# A minibinder against a Dictyobacter WXG100 protein

Target, a WXG100 family type VII secretion target from Dictyobacter: MSSASNTPVTATAAGGSINITDLGGLHYSLNQLLRIQGELQSLIDHDLPMLNNALTASVNGTTVNAYINNYSTWLHAVTSVSSDMQALFNYLNPIVAAVDNTLGY

Starting binder, 80 residues: MNFSKKKIRNLYRKGVVQLSVILGIDDPEEVAEYVESSDDPDDPDDPDDPDDPDVIQAIIGIKLLKPVKVIKKILDIIDD

Computed backbone of the complex, before any changes:
């Protein structure tokens, strides 16, 4: 059975108002955000270093050197996104909790 | 602390830029179209196991796609 409907919600937080067009969808998306951030962090902490070590140990030459030179840039990119996802969750989760509390949920 | 949809929009745009870097696509608008092409932010993957080790960059880009899509969906749910 589906949760709360598509009814828009307006709430006041930190000196401003927030319009949420789909509160149930926002809850779902915040939970996805947290889970997917964890998956991305695991890629950063485990999968990418393992792949990089395997490639640099097994292959030499111009192609591998181009990969090695770009690896740091790519790692920075995914790390930046992972950090931003965590910041976004930390930013929105208390606001949504306050909205739930105001509505009696 | 003040809520700002602009902060969320900025995080999305940063994500699109990072995805474009990994995919090797110079135009972030092309990447944004790719991000927006899916109906569901978490469609079931069609996991054809990649047998092509030469596509490491594309695989990393695919792994960043879900993060950027979920940020976009959150941005769209919140209206100011």
């Amino acid at each position: 059975m589906s949760s709360a409907s598509n009814t828009p919600v307006t709430a006041t937080a930190a000196g401003g108002s927030i319009n949420i067009t789909d509160l149930g969808g926002l809850h779902y998306s915040l939970n996805q955000l947290l889970r997917i951030q964890g998956e991305l962090q695991s890629l950063i902490d485990h999968d990418l270093p393992m792949l990089n070590n395997a490639l640099t140990a097994s292959v030499n030459g111009t192609t591998v050197n181009a990969y090695i030179n770009n690896y740091s840039t790519w790692l920075h990119a995914v790390t930046s996104v992972s950090s931003d996802m965590q910041a976004l969750f930390n930013y929105l989760n208390p606001i949504v909790a306050a909205v739930d509390n105001t509505l009696g949920y | 602390m003040n809520f700002s949809k602009k902060k969320i929009r900025n995080l999305y745009r940063k994500g699109v830029v990072q995805l474009s870097v990994i995919l090797g696509i110079d135009d972030p608008e092309e990447v944004a179209e790719y991000v927006e092409s899916s109906d569901d932010p978490d469609d079931p993957d069609d996991p054809d196991d990649p047998d092509d080790p030469d596509v490491i960059q594309a695989i990393i880009g695919i792994k960043l796609l879900k993060p950027v899509k979920v940020i976009k969906k959150i941005l769209d749910i919140i209206d100011d």

The site was a long, largely hydrophobic face of the target's helices, with a strand around target N19 at one end. The binder's third helix ran along this face from target L51 to L26, and its first helix lay against target A77 to Y91. All structures here were modelled, and all outcomes were predicted from them rather than measured. Each mutant was made from and compared with the parent, the best design at that point.

## The N-terminus and the two contact helices

M1Q/S4T changed the binder's opening loop, where M1 grazed target A14 and Y91, and S4 made a backbone hydrogen bond to Y91. Predicted affinity rose, and this mutant became the parent. Q1 had no stable contact, while T4 hydrogen-bonded to target Y91 and packed against it and target I18. Threonine's extra methyl group may have helped, though neither substitution was tested alone.

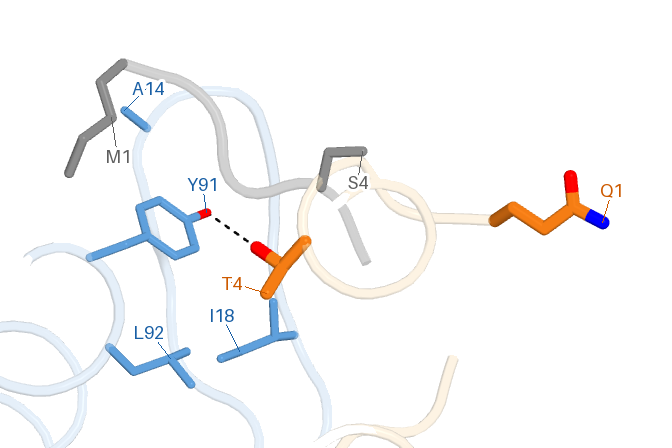
M1Q/S4T near target A14, I18, Y91 and L92, with old side chains gray, new ones orange and target residues blue. The close-ups each come from a single predicted structure, whose polar contacts are dashed; the text goes by what most predictions agree on, which may be fewer bonds.

Q18I/L64I replaced a glutamine lying against target A77 and V81 and a leucine that also touched V81. The mutant was predicted to bind worse. Binder I18 added target V78, I64 moved to target L43, and binder I22 and Q57 lost target A77 and W74, respectively. Two side chains branching close to the backbone may have disturbed how the helices sat.

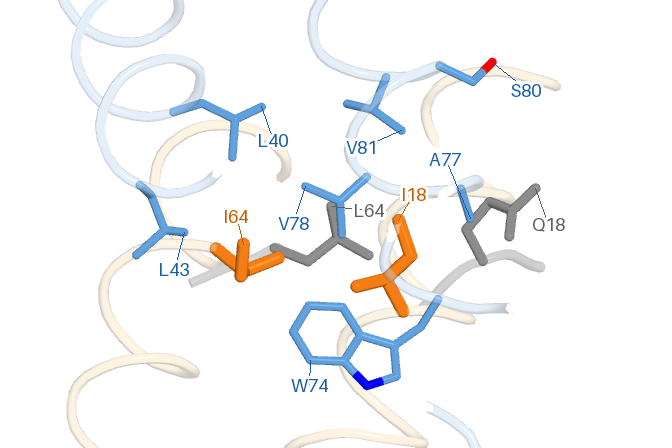
Q18I/L64I with target L43, W74, A77, V78 and V81.

In K14Y/P53Y, the lysine had formed a salt bridge with target D84 and a hydrogen bond to S80, and the proline had contacted target Y67. The modelled interaction got weaker. Y14 touched only target V81, and Y53 found no lasting partner. Losing either the polar contacts or the proline's fit could account for this.

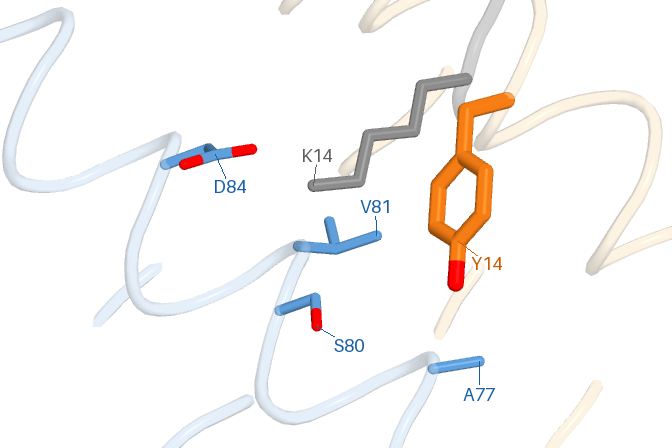
K14Y beside target S80, V81 and D84.

V70T/D80N altered a valine set among target S29, Q32, L33 and I36, and a terminal aspartate that brushed target N19. Predicted affinity fell. T70 kept only target L33 and I36, N80 met target T21, and binder D79 lost its backbone hydrogen bond to target N19. Reduced packing or a loosened hold on the strand may have been responsible.

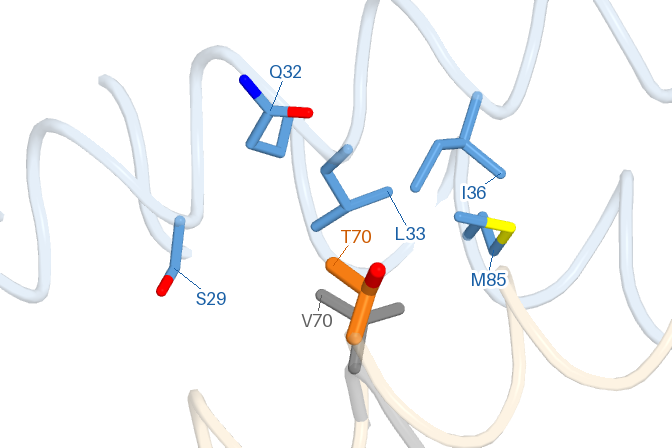
V70T among target S29, Q32, L33 and I36.

D54E/P67Y changed the third helix, where D54 made a backbone hydrogen bond to target Y67 and P67 rested on target I36, L40 and M85. This mutant was predicted to bind far better and became the parent. E54 made no consistent contact, while the binder's new Y67 packed against target L33, V81 and M85. Binder D43 also gained a salt bridge to target R35, and P53 reached target L51 and W74. Tyrosine probably filled hydrophobic space between the target helices, and removing a mid-helix proline may have restored backbone hydrogen bonding, although a contribution from D54E could not be excluded.

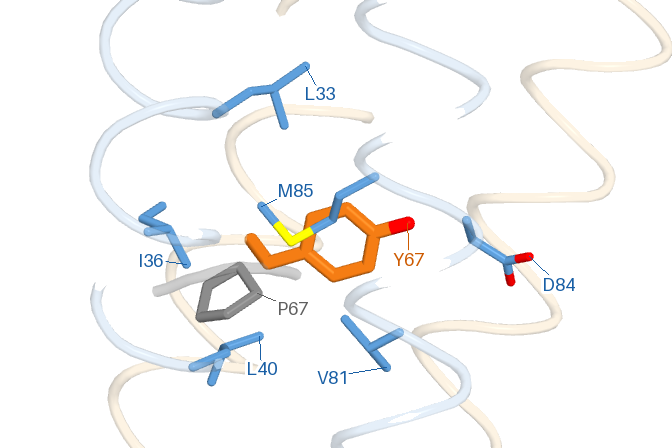
P67Y among target L33, I36, L40, V81 and M85.

## The helix ends and the terminal loops

I22V/I77L involved two isoleucines: I22 touched target W74 and A77, while I77 lay against target D22, G25 and L26 and hydrogen-bonded to T21 through its backbone. Predicted affinity was essentially unchanged, and the parent was kept. V22 lost target A77, whereas L77 retained all its position's contacts, as might be expected of a similar side chain on the same backbone.

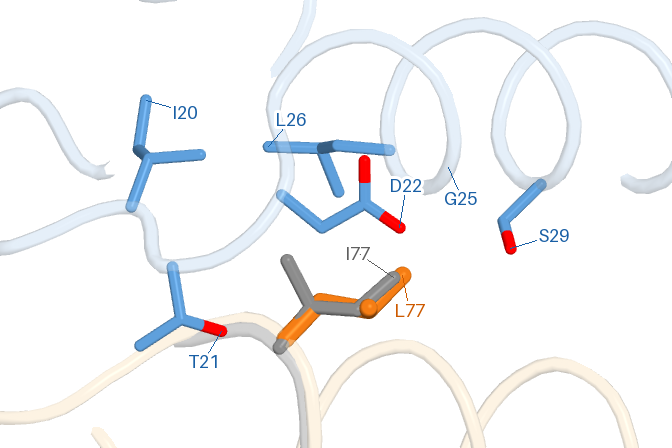
I77L against target T21, D22, G25 and L26.

Before V21I/I78W, binder V21 only skimmed target T73, and I78 sat against target I18. The mutant was expected to be a much weaker binder. I21 remained peripheral, while W78 touched target I18, L26, L92 and I95. These added contacts did not explain the loss, though the indole may have been too bulky for this corner.

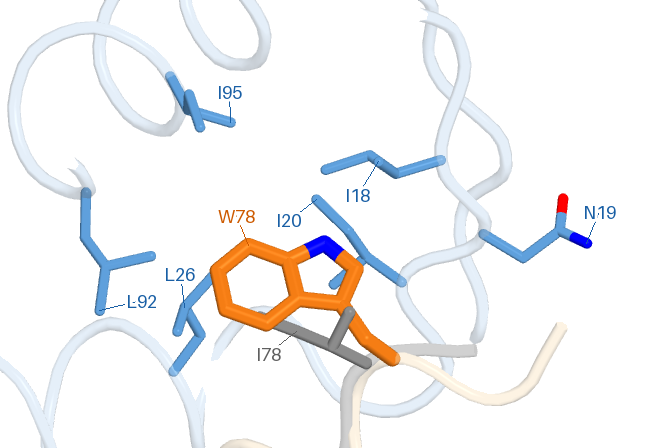
I78W with target I18, L26, L92 and I95.

I22V/I56M again shortened the residue over target W74 and A77, and also replaced an isoleucine touching target L51. The modelled interaction stayed about as strong, so neither was carried forward. V22 kept only W74, and M56 spread across target D47, L48, L51 and W74. Methionine's flexibility may have offset its longer reach.

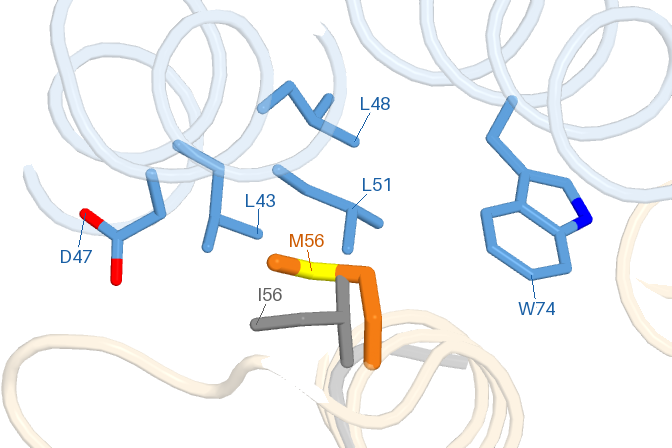
I56M beside target D47, L48, L51 and W74.

V70I/I77L enlarged the valine on target S29 and L33 and exchanged the isoleucine beside target T21, D22, G25 and L26. Predicted affinity held level. I70 added target Q32, and L77 preserved the existing contacts, suggesting room for an extra carbon at position 70 but little reward for it.

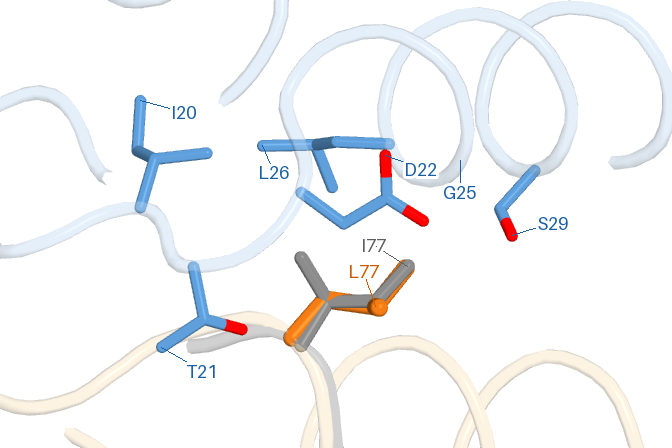
I77L near target T21, G25, L26 and S29.

F3Y/D80M changed both ends of the binder: F3 contacted target A87 and Y91, while D80 had no regular partner. The mutant was predicted to bind about as well as the parent. Y3 lost its hold on the target, and M80 met target I18. Either the effects cancelled or both positions mattered little.

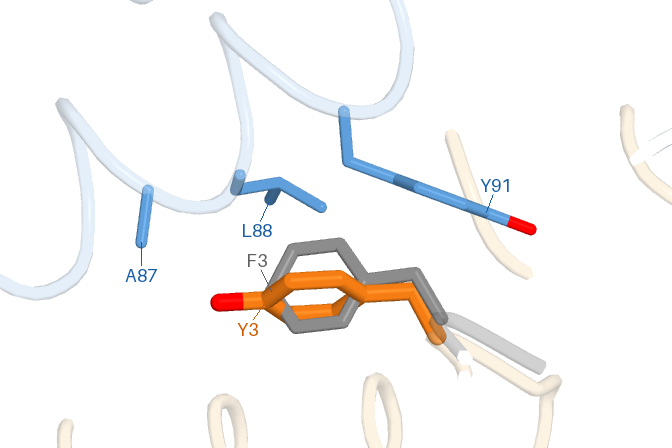
F3Y with target A87, L88 and Y91.

## The hydrophobic face and its flanking loops

In I8L/I74E, binder I8 had touched target L88, and I74 had nestled among target L26, S29 and L92. Predicted affinity fell sharply. L8 still reached L88, but E74 kept only S29. The likeliest cause was placing a carboxylate, which is costly to remove from water, beside the target's leucines, although I8L was not tested separately.

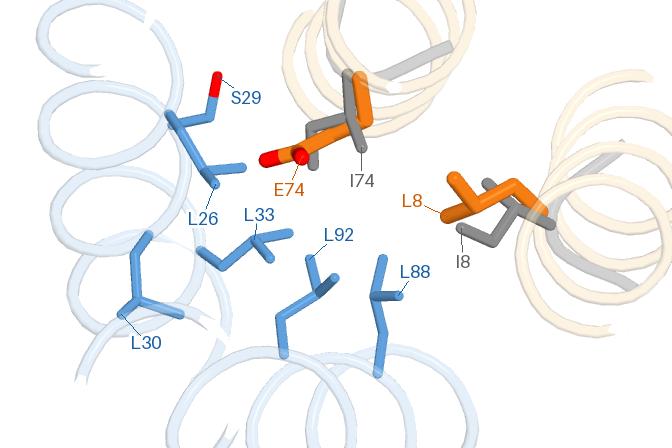
I8L/I74E with target L26, S29, L88 and L92.

N2H/K73N replaced two marginal residues, N2 in light contact with target A14 and G15, and K73 with target S29. The mutant was expected to be neither a stronger nor a weaker binder. H2 had no persistent contact and N73 still just reached S29, consistent with both lying outside the main interface.

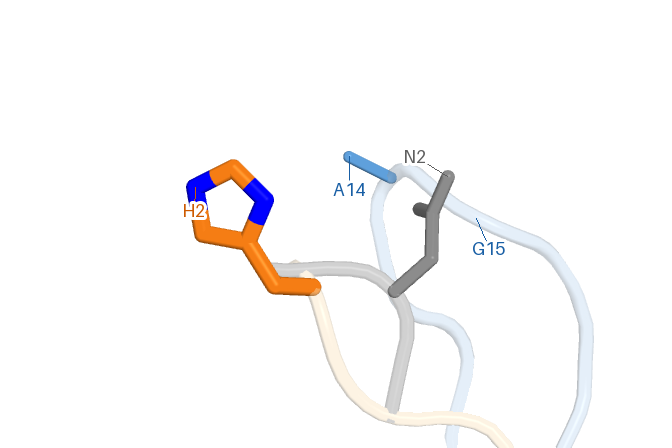
N2H near target A14 and G15.

P50N/D52R altered the loop before the third helix, where both residues grazed target L51. The predicted stability of the complex hardly moved. N50 kept that faint contact and R52 had none, which probably explained why even a charge reversal was tolerated.

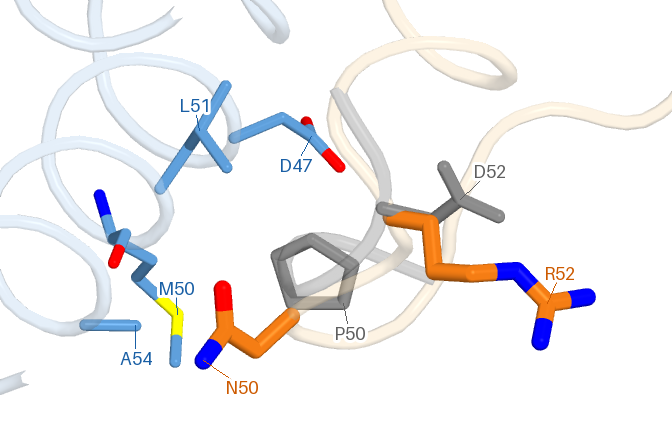
P50N/D52R near target D47, M50, L51 and A54.

I8M/Y67H exchanged the isoleucine on target L88 and the binder tyrosine spanning target L33, V81 and M85. The mutant was predicted to bind far worse. It could not be placed reliably on the target, so its contacts were unknown. The smaller, more polar histidine may have filled the tyrosine's space poorly, but M8 could have shared the blame.

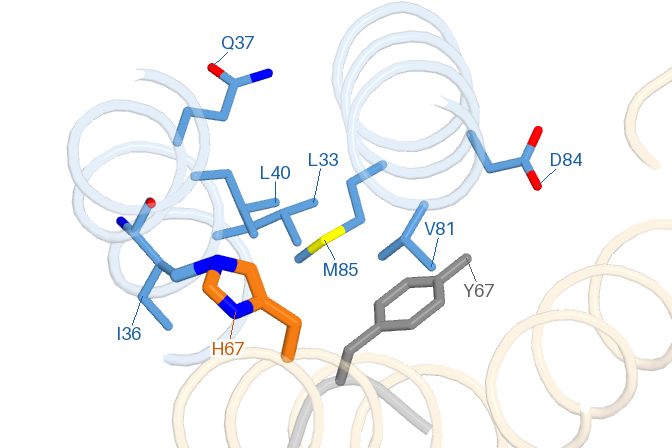
Y67H with target L33, I36, V81 and M85.

## The first helix and the polar margins

L11R/I22T put polar side chains in place of L11, which lay on target D84 and L88, and I22, on target W74 and A77. The pair was predicted to destabilize the complex greatly. R11 formed a salt bridge with D84 but left L88, T22 kept only W74, and binder D43 lost its salt bridge to target R35. Since I22V had given up A77 without evident cost, the lost leucine packing was a plausible cause, though threonine's polarity may also have hurt.

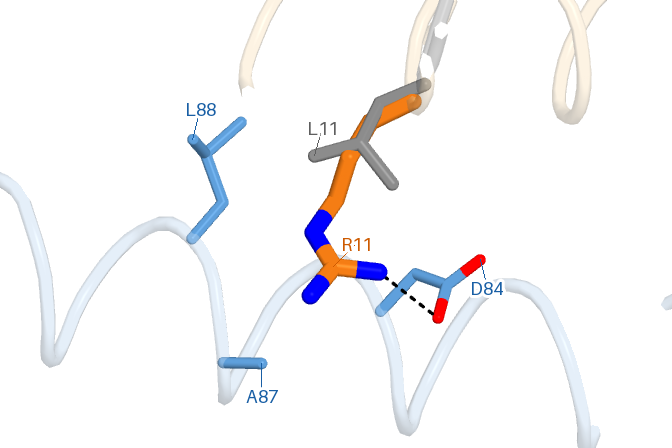
L11R beside target D84, A87 and L88.

V70E/I71F changed the valine on target S29 and L33 and its neighbor, which scarcely reached target L88. There was no clear shift in predicted affinity. E70 hydrogen-bonded to target S29 and lay along Q32 and L33, F71 packed against L88, and binder I74 lost target L92. Position 70 seemed close enough to the polar margin to accept glutamate, unless F71 masked a cost.

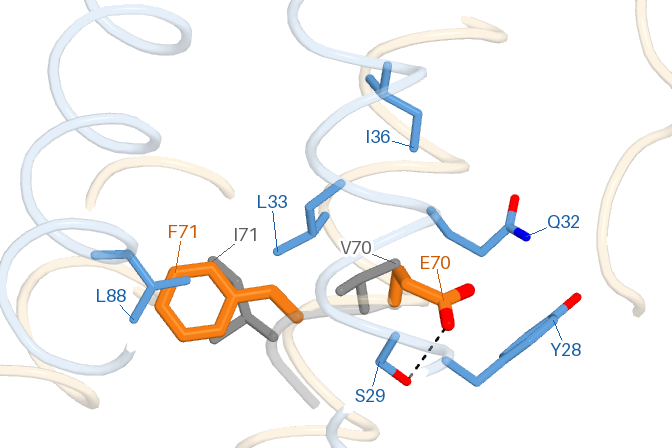
V70E/I71F with target S29, Q32, L33 and L88.

F3V/K14N removed the ring on target A87 and Y91 and the lysine paired with target D84. The modelled interaction remained comparable to the parent's. V3 made no sustained contact, while N14 hydrogen-bonded to target S80 and D84, perhaps standing in for the salt bridge.

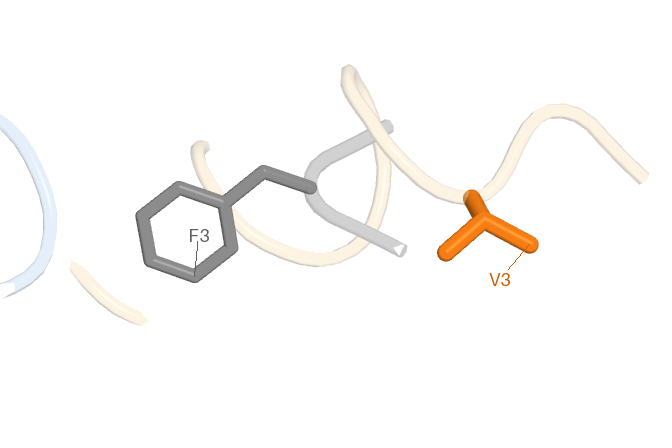
F3V with the old binder laid onto the new pose and no target residue close enough to draw.

Q18L/I77L replaced the glutamine on target A77 and V81 and the isoleucine beside target T21, D22, G25 and L26. The modelled interaction got much weaker. L77 again kept its contacts, but L18 shifted to target W74 and V78, and binder L11 moved from target L88 to V81 and M85. As I77L had been tolerated in other pairs, Q18L was the likelier cause, possibly by displacing the first helix.

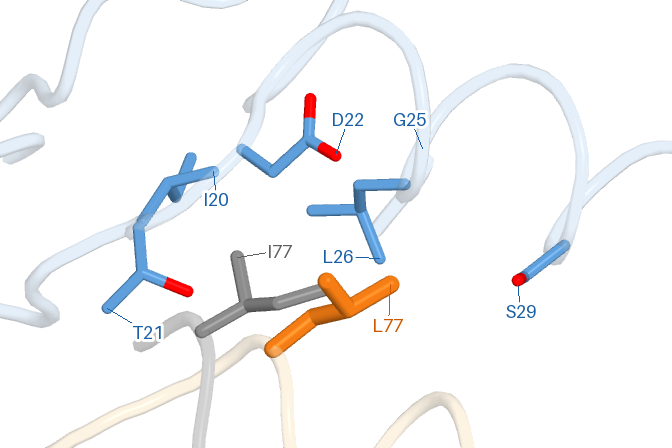
I77L alongside target I20, T21, D22, G25 and L26.

## The whole interface

The best design carried M1Q/S4T/D54E/P67Y. It had a confidently modelled interface and was predicted to bind far better than the start.

Final binder: QNFTKKKIRNLYRKGVVQLSVILGIDDPEEVAEYVESSDDPDDPDDPDDPDDPEVIQAIIGIKLLKYVKVIKKILDIIDD

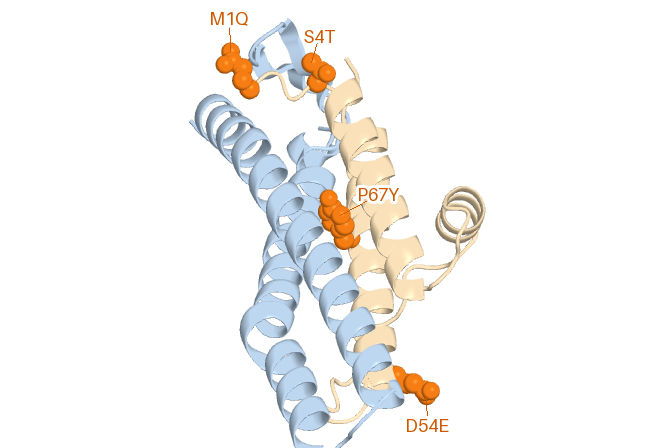
The final complex, with the target pale blue, the binder pale orange and side chains that differ from the start as orange spheres.

Because substitutions came in pairs, preferences at single positions remained inferences. The predictions favored a hydrophobic core on the binder: tyrosine at 67 against target L33, V81 and M85, isoleucine at 74 against target L26 and L92, and leucine at 11 against target L88. Around it, they favored glutamine at binder position 18, a polar partner for target D84 at 14, and backbone hydrogen bonds from 77 and 79 to target T21 and N19. The best design also retained P53, L64 and I78.

Binder positions 2, 3, 50, 52, 56, 73 and 77 accepted the substitutions tried, with little predicted change. The predictions argued against charge at 11 or 74, histidine at 67, branched hydrophobic residues at 18 and tryptophan at 78. Extra contact alone did not reliably raise predicted affinity, especially when it displaced the packing already there.